# Design review of a nanobody against shikimate kinase

The nanobody covered a mostly helical surface of shikimate kinase, where nonpolar side chains lay among serines and charged residues. All structures and effects on binding described here were computed, and none was measured experimentally.

Target sequence: MTVEAGTNVTLIGMPGSGKSTIGVVLAKRINRQFVDTDLVIQTSQQRTLQQIMDVDGFDRFCQIEEEAVLSLAVDYHVIATGGSVCYGPDGMAHLQKLGRIVFLKTSLATLEQRLSDMATRGIALKPGQSLEQLLHERNALYEKYAQITIECDGLNVERICERIEAALS

Starting nanobody: EVKLVESGGGLVQPGGSLRLSCAASGFDFSISRVGWYRQTPGKQRDLVADIAILDITNYGDSVKGRFTISRDNTKNTVYLQMNSLKPEDTAVYYCARIRGYRPDDNIYWGQGTQVTVSS

This is the structural model for those sequences.
């Protein structure tokens, strides 16, 4: 007897892994709507993610992010999430009830190549923390929560979507 | 601490209207899921309406088309406009903050406001 899964597909992964870009294309391909939790947070707070982190701090940002996730009441959506969503266990449990969670795994080298716009995405590095250390820490959490992991390096958006669709079947 | 304070209940004739208000504090109102439940004596609390992030609304079957939930994020207030009231709508109405969809999800309750519909 199988437990019936929810109707959504959630994308998790590091900032720069392409969650929003891949998410929009995937939503079109599988006939779903699209929501990006970063945009929902920004419009609801009337602030950028960086402004929230600068004024309220990273811990408070994670609380706001978890509450936004917990308030999601959507069906038949592709849900793109922020890189820090993995720190909210109640939020992650909610996403698991809403549907399948897909981890878009991306190498350090690829993330470093994309790094130039990361400041606008609200990425918080601790003093002295490298991107590599953050990647290691977060990959353990992403792998813990995901039902599906896609190795994204060397693949274009269409190939990644094909892999996701195959894994959902 | 989460605080939810209901107002606007009272006695009304069948076919009449009431507007309930709930002033909220102690949580991030604009990103939270909030709503209204009601309870008649001897029964469990039933969902009347809730409003989630992106202003996605959900209504109980018996109130669809008659009740409207809304909120004002600048006032941290959620409203329930109740039109075409019936004696069956008589209940204590509770404002609620709802965290998640799980069967045992945390629901934070106000103290409730009585609505009585009688001729």
């Amino acid at each position: 007897m199988t437990v019936e899964a929810g109707t959504n597909v959630t994308l998790i992964g590091m900032p720069g892994s392409g969650k929003s870009t891949i998410g929009v294309v995937l939503a079109k391909r599988i006939n779903r709507q699209f929501v990006d939790t970063d945009l929902v947070i920004q419009t609801s707070q009337q602030r950028t993610l960086q402004q929230i982190m600068d004024v309220d701090g990273f811990d408070r940002f994670c609380q706001i992010e978890e509450e936004a996730v917990l308030s999601l009441a959507v069906d038949y959506h592709v849900i793109a999430t922020g890189g820090s969503v993995c720190y909210g266990p109640d939020g992650m449990a909610h996403l698991q009830k809403l549907g399948r969670i897909v981890f878009l795994k991306t190498s350090l080298a690829t993330l470093e190549q994309r790094l130039s716009d990361m400041a606008t995405r609200g990425i918080a590095l601790k003093p002295g923390q490298s991107l590599e250390q953050l990647l290691h820490e977060r990959n353990a959490l992403y792998e813990k929560y995901a039902q599906i992991t896609i190795e994204c390096d060397g693949l274009n958006v269409e190939r990644i979507c094909e892999r996701i669709e195959a894994a959902l079947s | 601490e989460v605080k939810l304070v209901e107002s606007g209940g009272g006695l009304v004739q069948p076919g009449g209207s009431l507007r309930l208000s709930c002033a909220a504090s102690g949580f991030d109102f604009s990103i939270s899921r909030v709503g209204w439940y009601r309870q008649t004596p001897g029964k469990q609390r039933d969902l009347v309406a809730d409003i989630a992030i992106l202003d996605i609304t959900n209504y109980g079957d018996s109130v669809k088309g008659r009740f409207t939930i809304s909120r004002d994020n600048t006032k941290n207030t959620v409203y329930l406009q109740m039109n075409s009231l019936k004696p069956e709508d008589t209940a204590v109405y509770y404002c609620a903050r709802i965290r998640g969809y799980r069967p045992d999800d945390n629901i934070y309750w106000g103290q409730g406001t009585q609505v009585t519909v009688s001729s």

Numbering ran sequentially along each chain, without an antibody scheme. At the start, binder I31 in CDR1 rested against target I64 and E67, while binder I53 in CDR2 sat among target V40, A68, S71 and L72. From CDR3, binder R97 and R99 formed salt bridges with target E67, and binder Y101 lay against target A73, H94 and L98. A script chose the changes, making each mutant from the current lead, the best design up to that point.

## 1. I to L at positions 31 and 53

Changing I to L at both positions was predicted to render the binder far less potent than the starting design. Both isoleucines had combined side-chain packing with a backbone hydrogen bond to target S71. The mutant could not be placed reliably on the target, so no new contacts explained the loss.

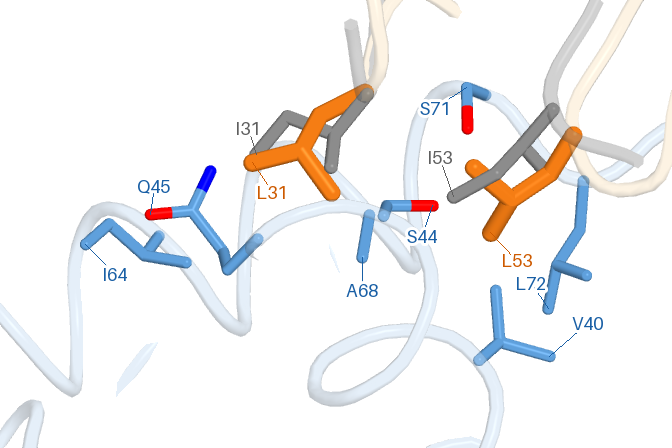
I to L at positions 31 and 53, with old side chains gray, new ones orange, and target residues, including V40, I64 and S71, blue. These views use one predicted model apiece and draw its polar contacts as dashes; the text counts only contacts that most of the models share.

## 2. I to L at position 53, D to G at position 105

Where these changes were made, predicted affinity climbed, and the mutant became the current lead. Binder L53 kept the same target neighbors, V40, A68, S71 and L72, and its backbone hydrogen-bonded to that of S71. Binder position 105, in CDR3, made no lasting contact as either residue. Leucine may have fitted the nonpolar patch better, but the gain could not be assigned to either change.

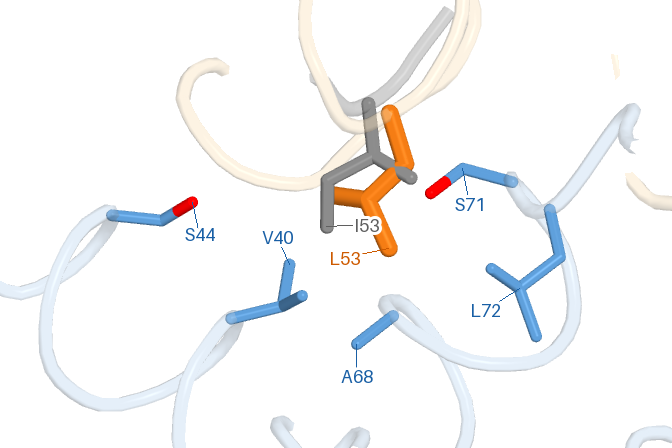
I to L at position 53, beside target V40, A68, S71 and L72.

## 3. I to L at position 31

The binder bearing I to L at position 31 underperformed the current lead in the predictions. Leucine kept the backbone hydrogen bond to target S71 and the contact with I64, but exchanged target E67 for S44 and A68. Moving the side-chain branch outward thus redirected the packing, apparently unfavorably in this background.

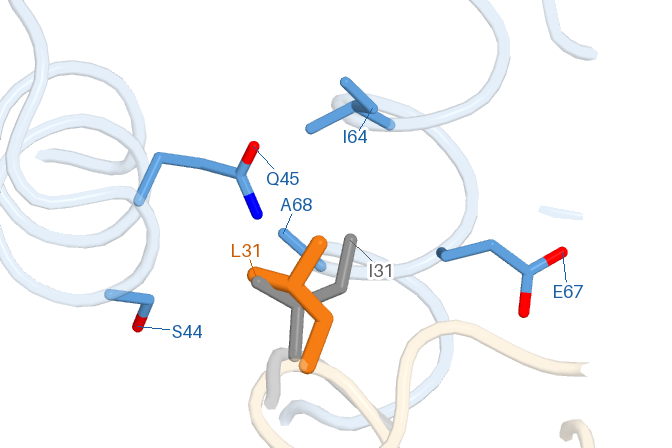
I to L at position 31, near target S44, I64, E67 and A68.

## 4. S to N at position 32, R to K at position 99

Against the target, this double mutant was computed to perform far worse than the current lead. Binder S32 had only grazed target E67 and S71, whereas binder R99 had formed salt bridges with target E67 and D90. Lysine may have been unable to span both acids, though no dependable complex emerged and the asparagine could also have contributed.

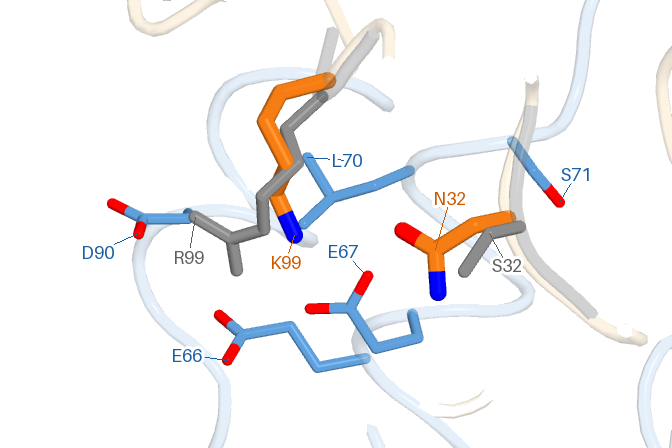
S to N at position 32 and R to K at position 99, laid onto the earlier design's pose near target E67, S71 and D90.

## 5. L to I at positions 53 and 54

Per the model, changing both CDR2 leucines to isoleucine probably impaired recognition severely, leaving no clear binding arrangement. Both had touched target V40. Because the starting design had accommodated I53, suspicion fell more on branching close to the backbone at position 54, although that change was not isolated.

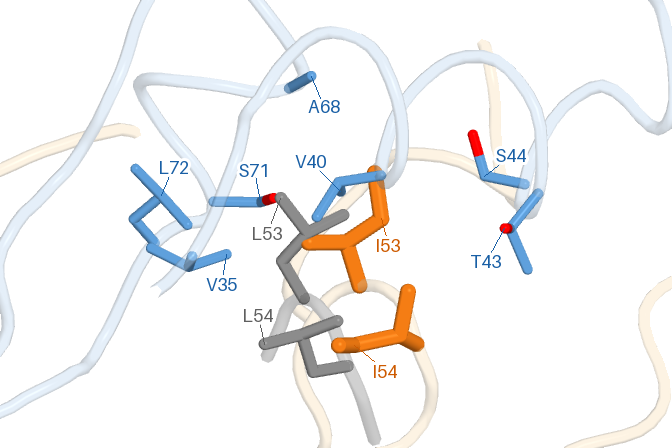
L to I at positions 53 and 54, with target V40, A68, S71 and L72.

## 6. S to N at position 30, L to R at position 53

This mutant's predicted binding was far weaker than that of the current lead, and its placement was uncertain. Binder S30 had only brushed target S44 and Q45, while binder L53 had nestled against target V40, A68 and L72. Burying a charged arginine there was a plausible cost, but it could not be separated from the change at position 30.

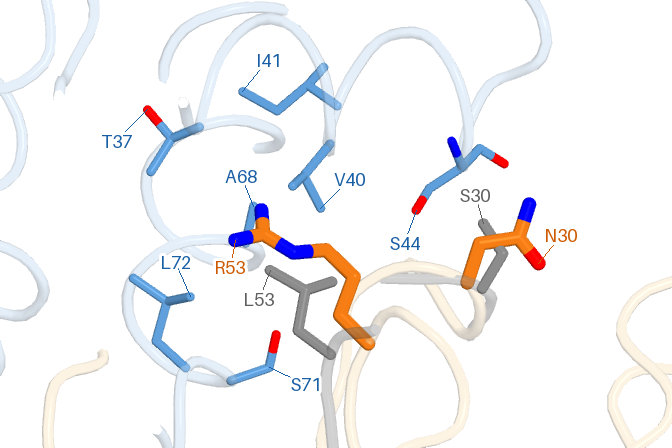
S to N at position 30 and L to R at position 53, laid onto the earlier design's pose near target V40, S44 and L72.

## 7. L to Y at position 54

Changing L to Y at position 54 was predicted to render the binder far less potent than the current lead. The leucine had leaned on target V40, and the mutant found no convincing fit. This single change suggested that the site had little tolerance for a bulky aromatic ring with a polar tip.

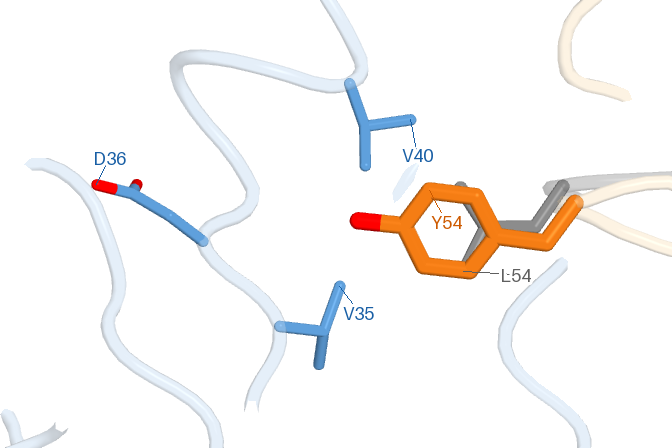
L to Y at position 54, beside target V35, D36 and V40.

## 8. A to Y at position 52, L to I at position 54

With these CDR2 changes, modeled affinity fell steeply, and the binder's position became unreliable. Binder A52 had lightly touched target S71 and A73, so tyrosine may have crowded that space. Isoleucine at position 54 may also have disturbed the contact with target V40.

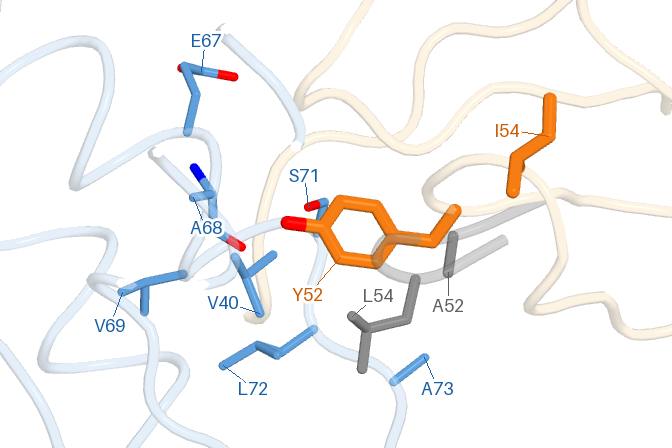
A to Y at position 52 and L to I at position 54, laid onto the earlier design's pose near target V40, S71 and A73.

## 9. D to T at position 28

The binder bearing D to T at position 28 outperformed the current lead in the predictions and replaced it. This CDR1 residue traded a salt bridge with target R60 for a hydrogen bond, while binder S32 gained packing and a hydrogen bond with target E67. Exposed salt bridges often contribute little, and the neutral threonine may have let the loop settle more favorably.

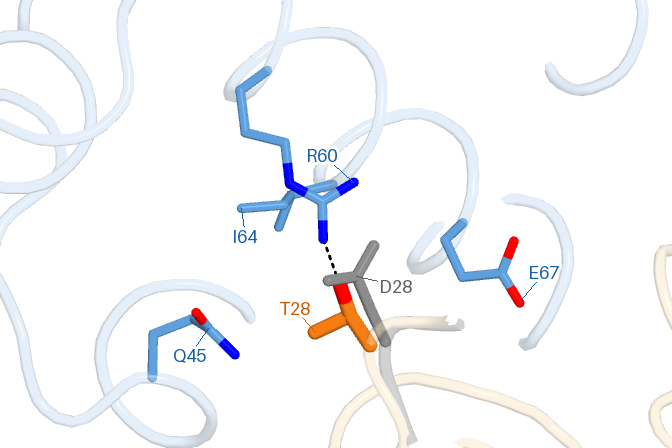
D to T at position 28, with target Q45, R60, I64 and E67.

## 10. G to Q at position 100

The mutant with G to Q at position 100 was computed to perform far worse than the current lead, with no trustworthy docking. Binder G100 had joined CDR3 to target L70 through a hydrogen bond between backbones. That close approach may have required glycine's small size or its unusual range of backbone angles.

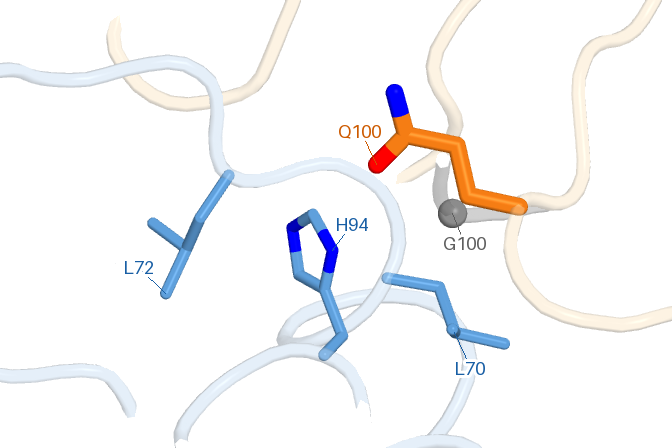
G to Q at position 100, near target L70, L72 and H94.

## 11. V to L at position 34

Per the model, V to L at position 34 probably left recognition intact, and the change was not carried forward. Neither residue at this CDR1 position engaged the target consistently. Elsewhere, binder Y101 gained contact with target K97, and binder L53 lost a backbone hydrogen bond to target S71, shifts that may have offset each other.

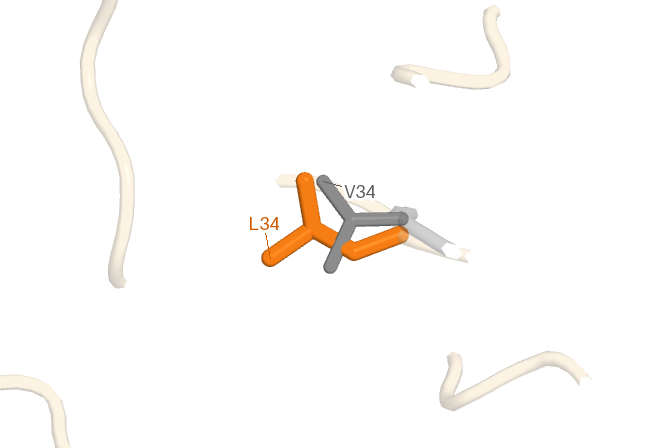
V to L at position 34, with no target residue close enough to be drawn.

## 12. L to T at position 53, Y to E at position 101

Predicted binding for this pair of changes was far weaker than that of the current lead, and no reliable interface formed. Binder L53 had occupied the patch around target V40 and L72, and binder Y101 had covered target H94 and L98. Both replacements were smaller and more polar, so either could have cost nonpolar packing.

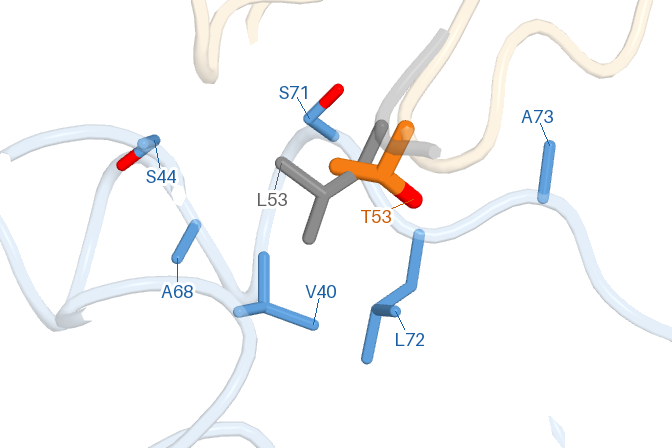
L to T at position 53, among target V40, A68, S71 and L72.

## 13. I to L at position 31, N to H at position 58

Where these changes were made, computed affinity climbed, and both passed into the current lead. Binder L31 left target I64 and E67 for I41, S44 and Q45, retaining A68 and the backbone hydrogen bond to S71. Binder S30 gained a hydrogen bond to target S44, while CDR2 position 58 only skimmed target A73 before and after.

Leucine at position 31 had been unfavorable in mutant 3, which lacked T28 and H58. Its value therefore seemed to depend on context, unless the histidine supplied the gain in a way the contacts did not reveal.

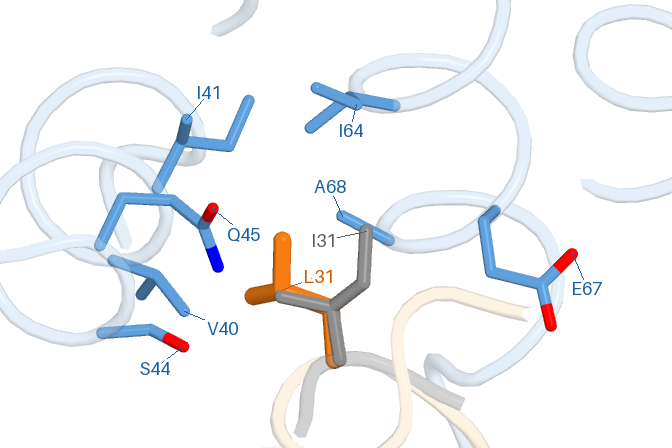
I to L at position 31, with target I41, S44, Q45, I64 and A68.

## 14. S to Y at position 30, Y to N at position 101

The binder bearing these changes was predicted to underperform the current lead by a wide margin and lacked a well-defined placement. Binder S30 had hydrogen-bonded to target S44 and Q45, where tyrosine may have been too large. Equally, asparagine at position 101 may have been too small and polar to replace the ring against target H94 and L98.

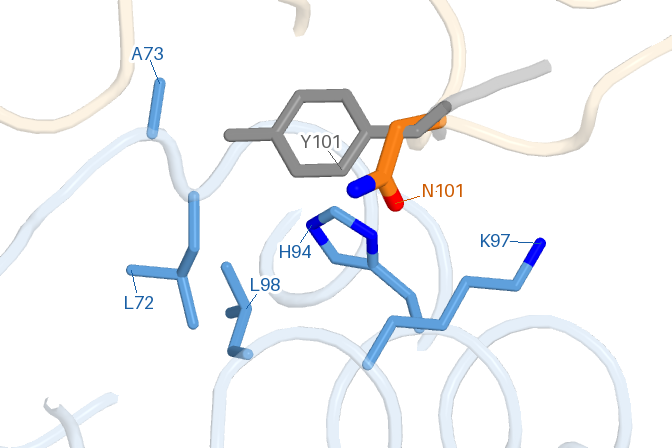
Y to N at position 101, near target H94, K97 and L98.

## 15. T to Y at position 28

Against the target, the mutant with T to Y at position 28 was modeled to perform worse than the current lead. Tyrosine lay against target R60 and I64 but gave up the hydrogen bond to R60. Binder L31 lost its packing with target I41, as did binder S32 with target E67, although binder Y101 gained target K97. The larger ring may have displaced CDR1.

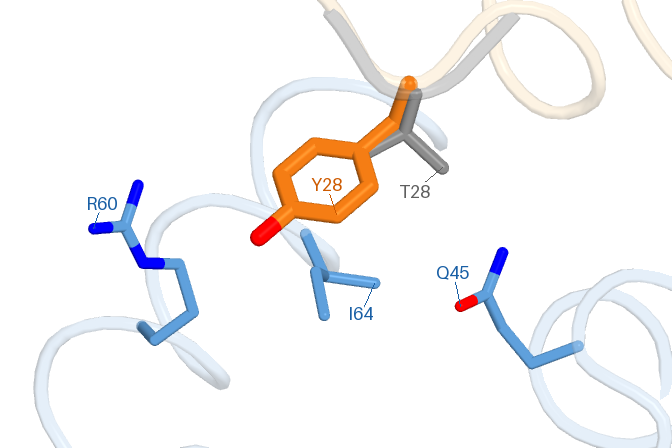
T to Y at position 28, beside target Q45, R60 and I64.

## The final design and what the target favored

Mutant 13 was the best design overall, predicted to be far better than the start, with moderate confidence in its interface. It carried D to T at position 28, I to L at positions 31 and 53, N to H at position 58, and D to G at position 105.

Final nanobody: EVKLVESGGGLVQPGGSLRLSCAASGFTFSLSRVGWYRQTPGKQRDLVADIALLDITHYGDSVKGRFTISRDNTKNTVYLQMNSLKPEDTAVYYCARIRGYRPDGNIYWGQGTQVTVSS

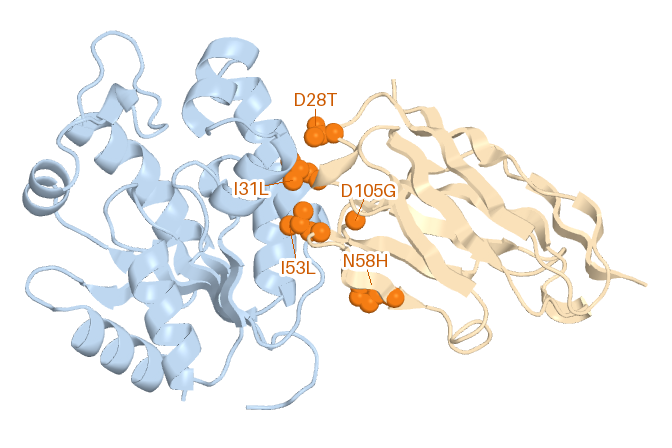
The final complex, with the target pale blue, the binder pale orange, and side chains that differ from the start as orange spheres.

The predictions favored aliphatic side chains at the center of the interface: binder L31 against target I41 and A68, binder L53 among target V40, A68 and L72, and binder L54 on target V40. Backbone hydrogen bonds to target S71 accompanied this packing. Small hydroxyl residues suited CDR1, where T28 reached target R60, S30 reached target S44 and Q45, and S32 reached target E67. In CDR3, the favored design kept R97 and R99 paired with target E67, G100 against the backbone of target L70, aromatic Y101 over target H94 and L98, and D104 paired with target K97.

Single changes argued against tyrosine at binder positions 28 and 54 and glutamine at 100. Less directly, paired changes suggested that the predictions disfavored polar or charged residues at 53, isoleucine at 54, extra bulk at 30, 32 or 52, lysine at 99, and loss of the ring at 101.